# Mutating a Nanobody Against an Sm Domain-Containing Protein

The surface this nanobody covers combines a hydrophobic patch at the start of a helix, the edge of a β-strand and loops bearing polar side chains. It belongs to an Sm domain-containing protein from the TACK group of archaea.

Target sequence: MEMSKYSEQDDMTAKNPLSVIFKHVGSTITVVLKSGEKYTGILSKVDNYMNLLIDEAIEEYGDKTTRYGRVLIRGNNILYIQLNKL

Starting nanobody: EVQLVESGGGLVQAGGSLRLSCAASGFTSIAILDGWYRQAPGKQRVVVASISSGGSTKYPDSVKGRFTISRDNAKNTVYLQMNSLKPEDTAVYYCAKVFSAPGGGVLHWGQGTQVTVSS

Backbone model:
Amino acid sequence: MEMSKYSEQDDMTAKNPLSVIFKHVGSTITVVLKSGEKYTGILSKVDNYMNLLIDEAIEEYGDKTTRYGRVLIRGNNILYIQLNKL
Amino acid sequence: EVQLVESGGGLVQAGGSLRLSCAASGFTSIAILDGWYRQAPGKQRVVVASISSGGSTKYPDSVKGRFTISRDNAKNTVYLQMNSLKPEDTAVYYCAKVFSAPGGGVLHWGQGTQVTVSS
């Protein structure tokens, strides 16, 4: 369908690094913070500031593991994100 | 372990030029996708240049013809050449890279470098 939402936007937007994260909504990702915490969970939302909402989040820091429910991660705290697919 | 190190920002007069660099240290693989972004005070971060592993580049109209992204794979470094700078280009500039890794990919971005264009 020429007017579908998947055509030109996907070609253009998918050609830059930060747009890749939007395709992972609904997938499990791992987010590593500048301060060293590591969060693994289901990416439920992402905004244009790279703030992430993670469901069923598990935090790892040092030898400690902590289970959280829903966690908001601010984009400016993120060091990198491990993506389960490309 | 892997760090993106941005450099080349600063104060420049309108009409001038700056070249930003973004080096990936601690990683030996080549990024499969690179981009430059900017964020002006009170505004959302927006892409100003991207380059794919195949060399395809993309720019929004606001910078097309003035900004050029390039890549040096031997140094694992991406550049943004900014010419004919305008006060409206004043922003914090960020680089971001996607690397291939076992099980998927890894998305990194840097802490940003300030570019200020005076009139």

Every outcome here comes from scoring the interface of a predicted structure, so neither structures nor outcomes are measured. Residues are numbered sequentially along each chain, not by an antibody scheme.

In the starting model, the binder's Leu33, Ala96, Val98 and Leu107 surround target Pro17, while binder Gly105 and Leu107 form backbone hydrogen bonds with the target strand. Each mutant is compared with the reference, meaning the best design so far, beginning with this one.

## L107I

Problem: What happens when Leu107, in the binder's CDR3, becomes its isomer isoleucine?

Solution: The mutant is far inferior by the score. Leucine rests against target Pro17, Leu18 and Ile81. Isoleucine keeps the backbone hydrogen bond to Ile81 but leans on target Ile21 and Leu83 instead. Binder Gln44 also loses its hydrogen bond to target Asn48, and binder Trp109 leaves target Gly75. Branching nearer the backbone probably spoils the fit against the helix.

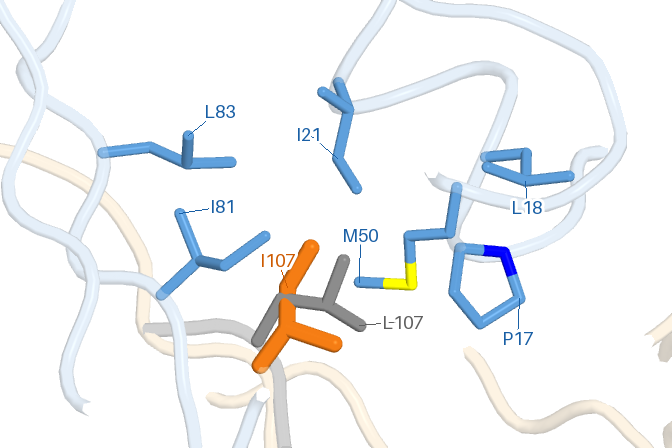
L107I near target Pro17, Leu18, Ile21, Ile81 and Leu83, with the old side chain gray, the new one orange and target residues blue. Throughout, dashed lines are the polar contacts of just the one model drawn; the text follows the consensus of the predictions, so the two can differ.

## G35H/L107I

Problem: How does that isoleucine fare alongside histidine in place of CDR1 Gly35?

Solution: By the score, the pair is far inferior to the reference. Gly35 only grazes target Pro17, and the mutant cannot be placed reliably on the target. L107I is damaging alone, and histidine does not rescue it.

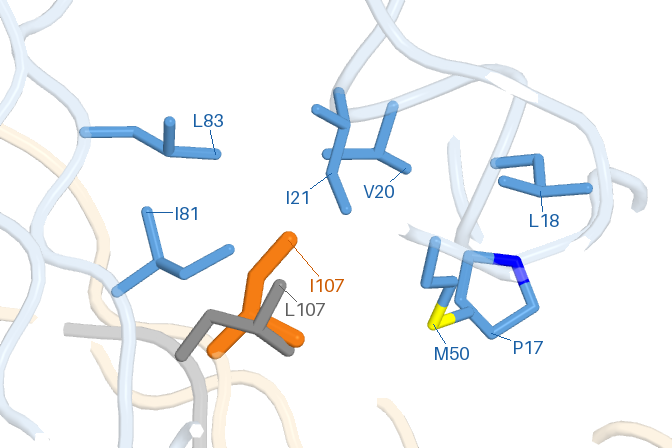
The L107I mutation of this pair, with target Pro17, Leu18 and Ile81.

## L33V

Problem: Suppose CDR1 Leu33 shortens to valine. What follows?

Solution: Valine proves far inferior by the score. Leucine lies across target Lys15, Asn16 and Pro17, whereas the mutant has no dependable binding position. A shorter side chain may fail to span this junction of loop and helix.

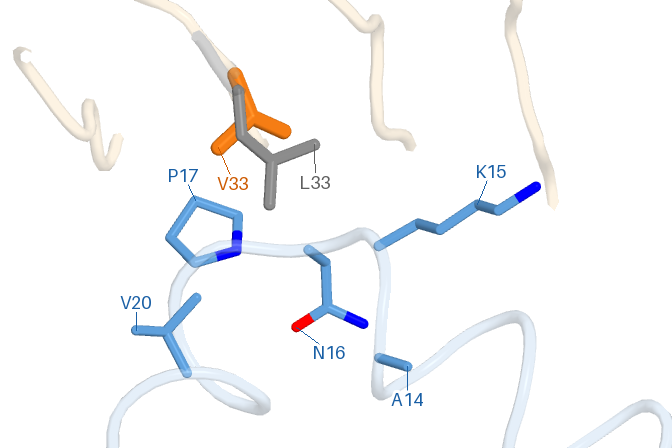
L33V beside target Lys15, Asn16 and Pro17.

## G105T

Problem: What does threonine do in place of CDR3 Gly105?

Solution: It leaves the design far inferior by the score. Glycine pairs its backbone with that of target Leu83. With threonine the modelled complex is uncertain, so the contacts offer no explanation.

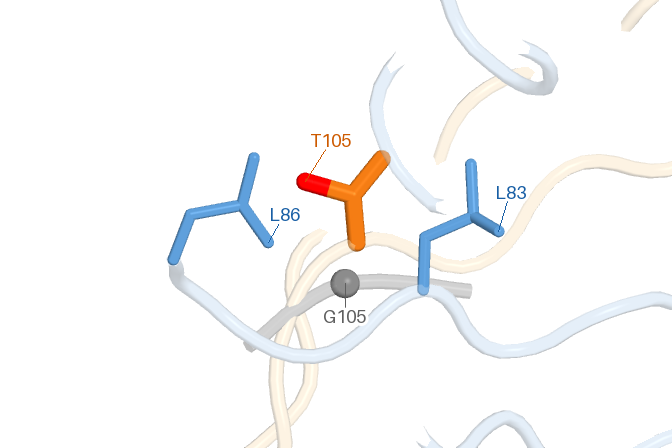
G105T with target Leu83 and Leu86.

## L33W

Problem: And if binder Leu33 grows into tryptophan?

Solution: This mutant is far inferior by the score. Leucine's fit along target Lys15 to Pro17 gives way to an unreliable model. Since smaller and larger hydrophobic residues both fare badly, shape seems to matter here.

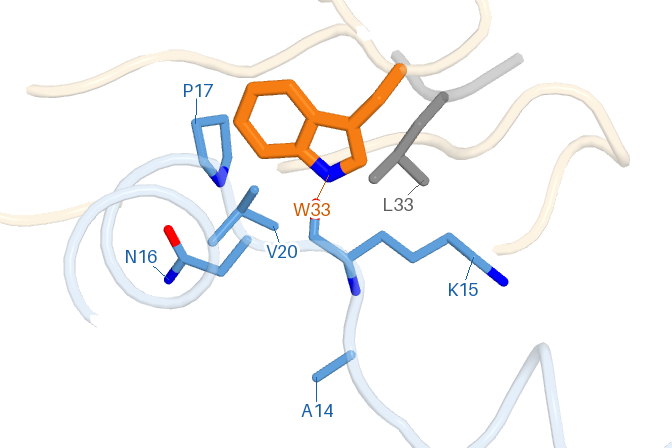
L33W next to target Lys15, Asn16 and Pro17.

## K58Y/G105V

Problem: What comes of tyrosine at CDR2 Lys58 together with valine at CDR3 Gly105?

Solution: The score rates the combination far inferior. In the reference, Lys58 touches target Met12 and Gly105 bonds to target Leu83. The mutant's placement is doubtful, and this comparison cannot assign the loss to either mutation.

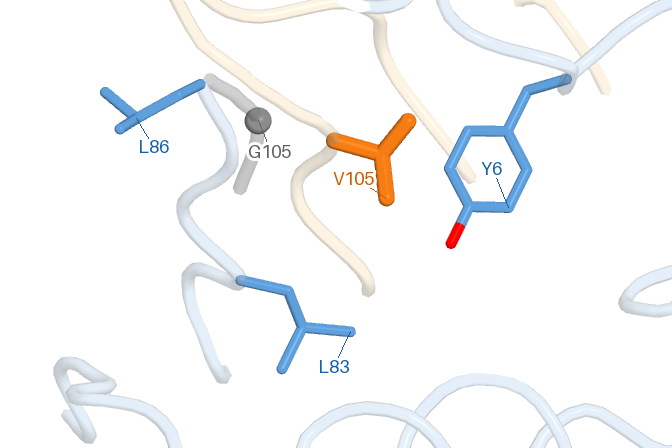
The G105V mutation of this pair, with target Tyr6, Leu83 and Leu86.

## D34L

Problem: How does the design respond when CDR1 Asp34 becomes the uncharged leucine?

Solution: It is far inferior by the score. Aspartate hardly reaches target Pro17, yet no trustworthy complex emerges without it. Direct contacts do not explain this; Asp34 may support the binder's own loop conformation.

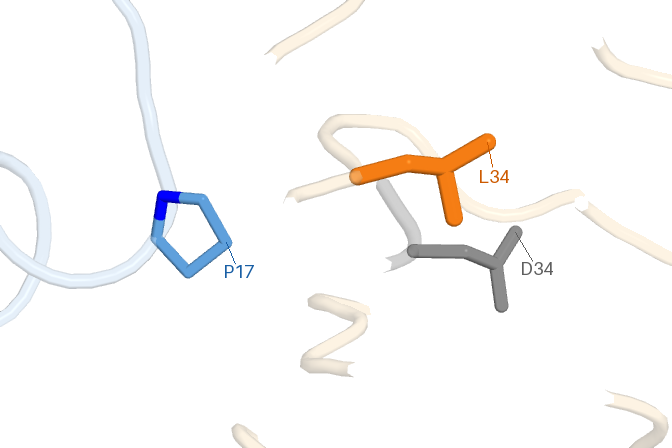
D34L with target Pro17.

## G105W/L107I

Problem: What if CDR3 takes tryptophan at 105 and isoleucine at 107?

Solution: Together they are far inferior by the score. Both original residues bond to the target strand, at Leu83 and Ile81 respectively, and the mutant's contacts cannot be read with confidence. L107I could account for the loss, leaving tryptophan's effect unknown.

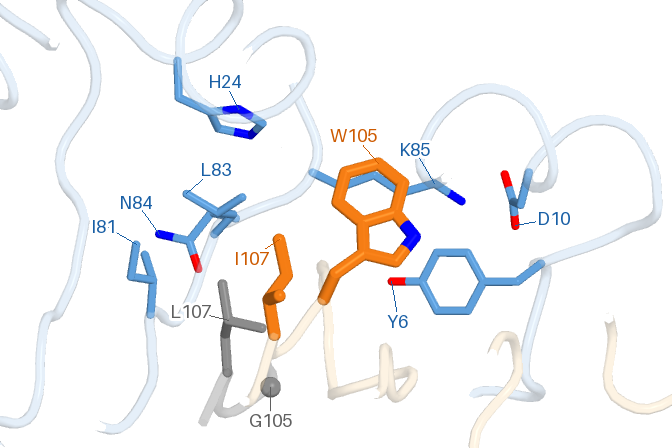
G105W/L107I with target Ile81, Leu83, Asn84 and Lys85.

## L33E

Problem: What is the effect of glutamate in place of binder Leu33?

Solution: Glutamate is far inferior by the score. Leucine's neighbour, target Lys15, could in principle pair with an acid, but no convincing arrangement is predicted. Leucine's nonpolar cover over target Lys15 to Pro17 is probably worth more than a complementary charge.

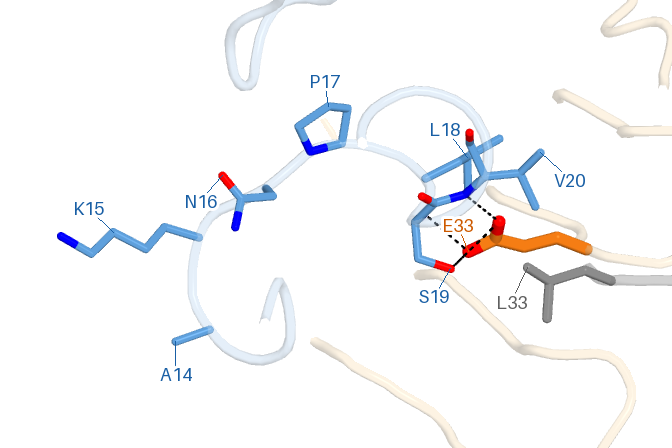
L33E near target Lys15, Asn16 and Pro17.

## G105Y

Problem: Where does the design stand with tyrosine at binder Gly105?

Solution: It is about level with the reference by the score, and the mutation is not kept. The backbone bond to target Leu83 survives, and the ring meets target Lys85. Binder Gly103 gains a backbone bond to Lys85, and binder Tyr37 reaches target Pro17. A large residue can evidently fit here, although extra contacts bring no clear gain.

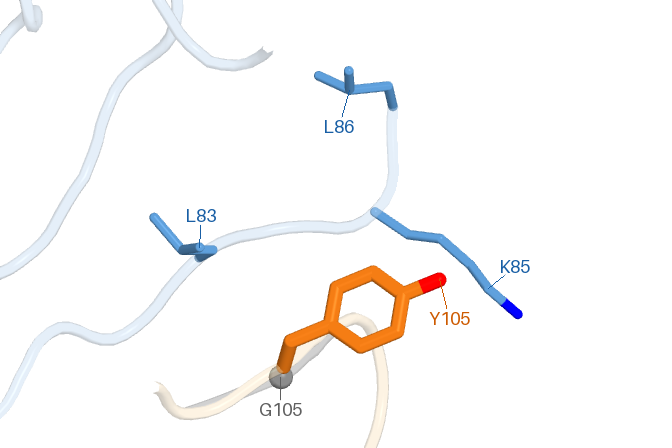
G105Y beside target Leu83, Lys85 and Leu86.

## V98I/L107T

Problem: In CDR3, Val98 becomes isoleucine and Leu107 becomes threonine. What is the result?

Solution: The double mutant is far inferior by the score. Both original side chains press against target Pro17, and the new complex is too uncertain to interpret. A short, polar threonine plausibly suits this hydrophobic patch poorly, but the two effects are not separated.

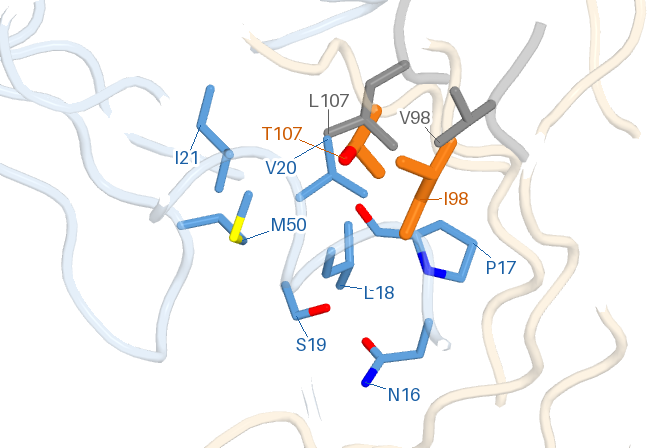
V98I/L107T laid onto the reference's pose, with target Pro17, Leu18 and Val20.

## K97F

Problem: How does phenylalanine compare with lysine at CDR3 position 97?

Solution: By the score, it is far inferior. Lys97 merely brushes target Pro17, and the mutant finds no reliable position. The cause may be indirect, perhaps a change in how CDR3 is held.

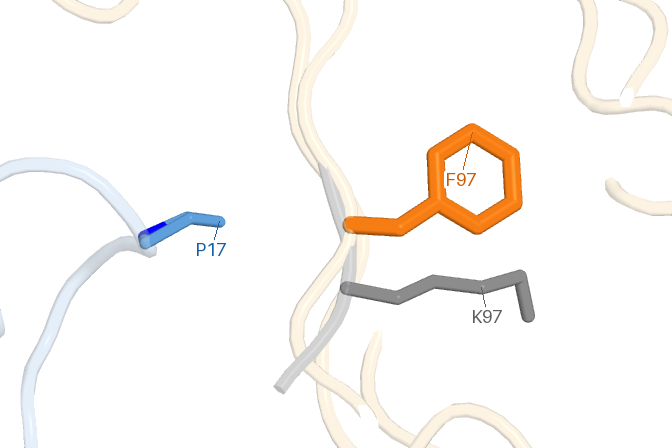
K97F with target Pro17.

## V106R/H108I

Problem: What happens with arginine for Val106 and isoleucine for His108, both in CDR3?

Solution: This mutant is far superior by the score and becomes the reference. Both positions contact target Tyr80 before and after. Elsewhere, binder Val98 reaches target Val20, and the backbones of binder Pro102 and Gly105 gain hydrogen bonds to target Gln82. Isoleucine may give the tyrosine ring a better nonpolar partner, though neither mutation can be credited alone.

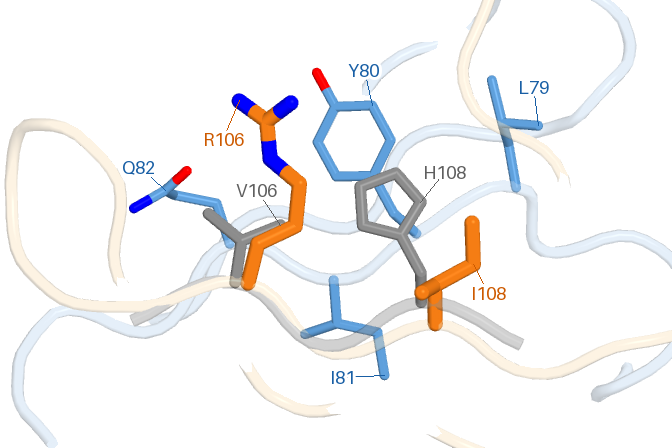
V106R/H108I with target Leu79, Tyr80, Ile81 and Gln82.

## G105V

Problem: On this new reference, what does valine do at binder Gly105?

Solution: The score is essentially unchanged, so glycine stays. Valine retains the backbone bond to target Leu83 and adds packing there, but lacks glycine's bond to target Gln82. Binder Gly103 now bonds to target Lys85, and binder Arg106 touches Gln82. These changes may roughly cancel.

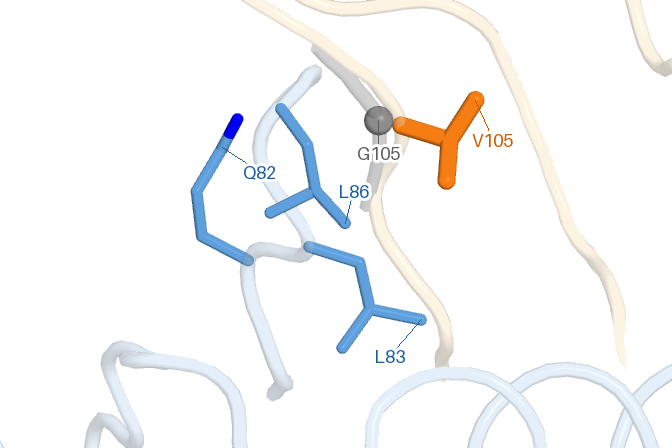
G105V near target Gln82, Leu83 and Leu86.

## G103S/R106L

Problem: Consider serine at Gly103 with leucine at Arg106, both in CDR3. How do they compare?

Solution: They are inferior to the reference by the score. Serine makes a backbone bond to target Lys85, which glycine only skims, and leucine contacts target Gln82 as well as Tyr80. However, binder Pro102 and Gly105 lose their hydrogen bonds to Gln82. That may contribute, but neither mutation is isolated.

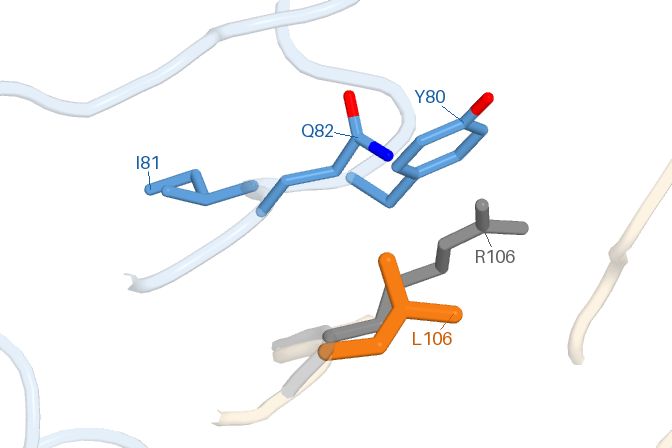
The R106L mutation of this pair, with target Tyr80, Ile81 and Gln82.

## R106T

Problem: What about threonine in place of binder Arg106?

Solution: Threonine is superior by the score and joins Ile108 in the new reference. Like arginine, it sits against target Tyr80. Binder Val2 now reaches that ring too, and binder Lys58 forms a salt bridge with target Asp11. The bonds from binder Pro102 and Gly105 to target Gln82 disappear, so they seem dispensable. A compact side chain may let the nanobody settle more favorably.

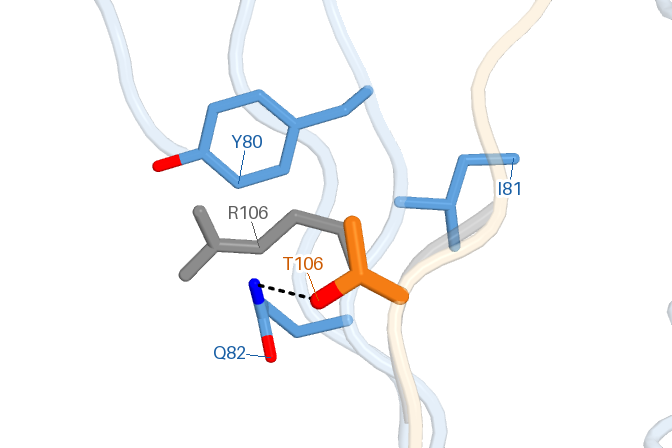
R106T beside target Tyr80, Ile81 and Gln82.

## T106F

Problem: How does an aromatic ring fare, with phenylalanine replacing binder Thr106?

Solution: The score marks it as inferior. Both residues contact target Tyr80, so the contacts leave the difference unexplained. The site may prefer something smaller or more polar.

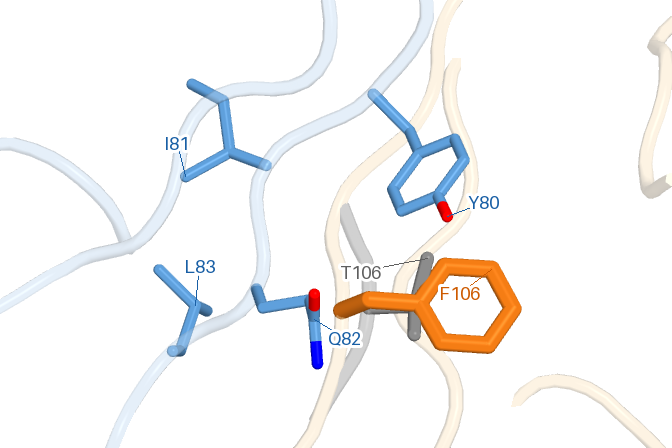
T106F with target Tyr80, Gln82 and Leu83.

## L107M

Problem: What follows when binder Leu107 becomes methionine, similar in size but unbranched?

Solution: Methionine is far inferior by the score. Leucine bridges target Pro17, Leu18 and Ile81, while the mutant yields no dependable complex. As with isoleucine, hydrophobicity alone appears insufficient.

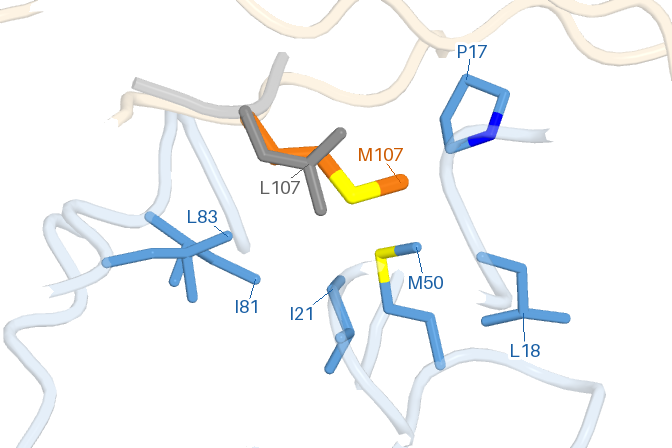
L107M among target Pro17, Leu18, Ile21 and Ile81.

## V106T/H108I and what the target wants

The best design overall carries V106T/H108I. It is far superior to the start by the score, and its interface is predicted with confidence.

Final nanobody: EVQLVESGGGLVQAGGSLRLSCAASGFTSIAILDGWYRQAPGKQRVVVASISSGGSTKYPDSVKGRFTISRDNAKNTVYLQMNSLKPEDTAVYYCAKVFSAPGGGTLIWGQGTQVTVSS

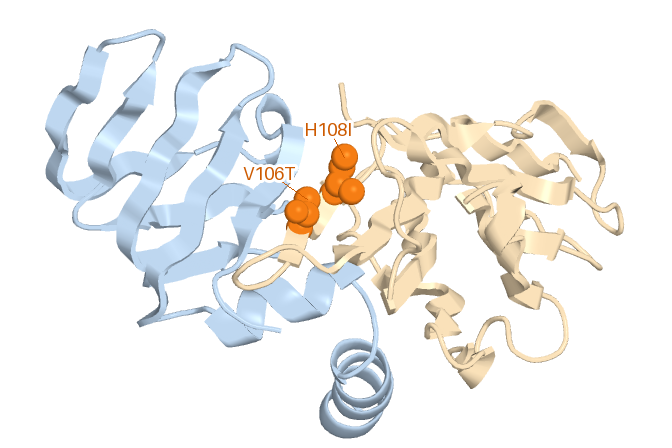
The whole final complex, with the target pale blue, the binder pale orange and the V106T/H108I side chains as orange spheres.

The predictions favor a closely fitted hydrophobic surface around target Pro17 and Leu18, supplied by binder Leu33, Ala96, Val98, Leu107 and Trp109. Polar binder residues border it: Tyr37 hydrogen-bonds to target Asn16 and the Leu18 backbone, Ser50 to the target's Lys15 backbone and Gln44 to target Asn48, while Lys58 pairs with target Asp11.

Along the strand, they favor backbone bonds from binder positions 105 and 107 to target Leu83 and Ile81, with a compact threonine at 106 and a nonpolar isoleucine at 108 against target Tyr80. Glycine suffices at binder position 105, where tolerance varies with the residue and perhaps its neighbours.

They argue against phenylalanine at binder position 106, threonine at 105, and large hydrophobic replacements for Asp34 or Lys97. Above all, they favor keeping the binder's leucines at 33 and 107, where every substitute tried sharply worsens predicted binding.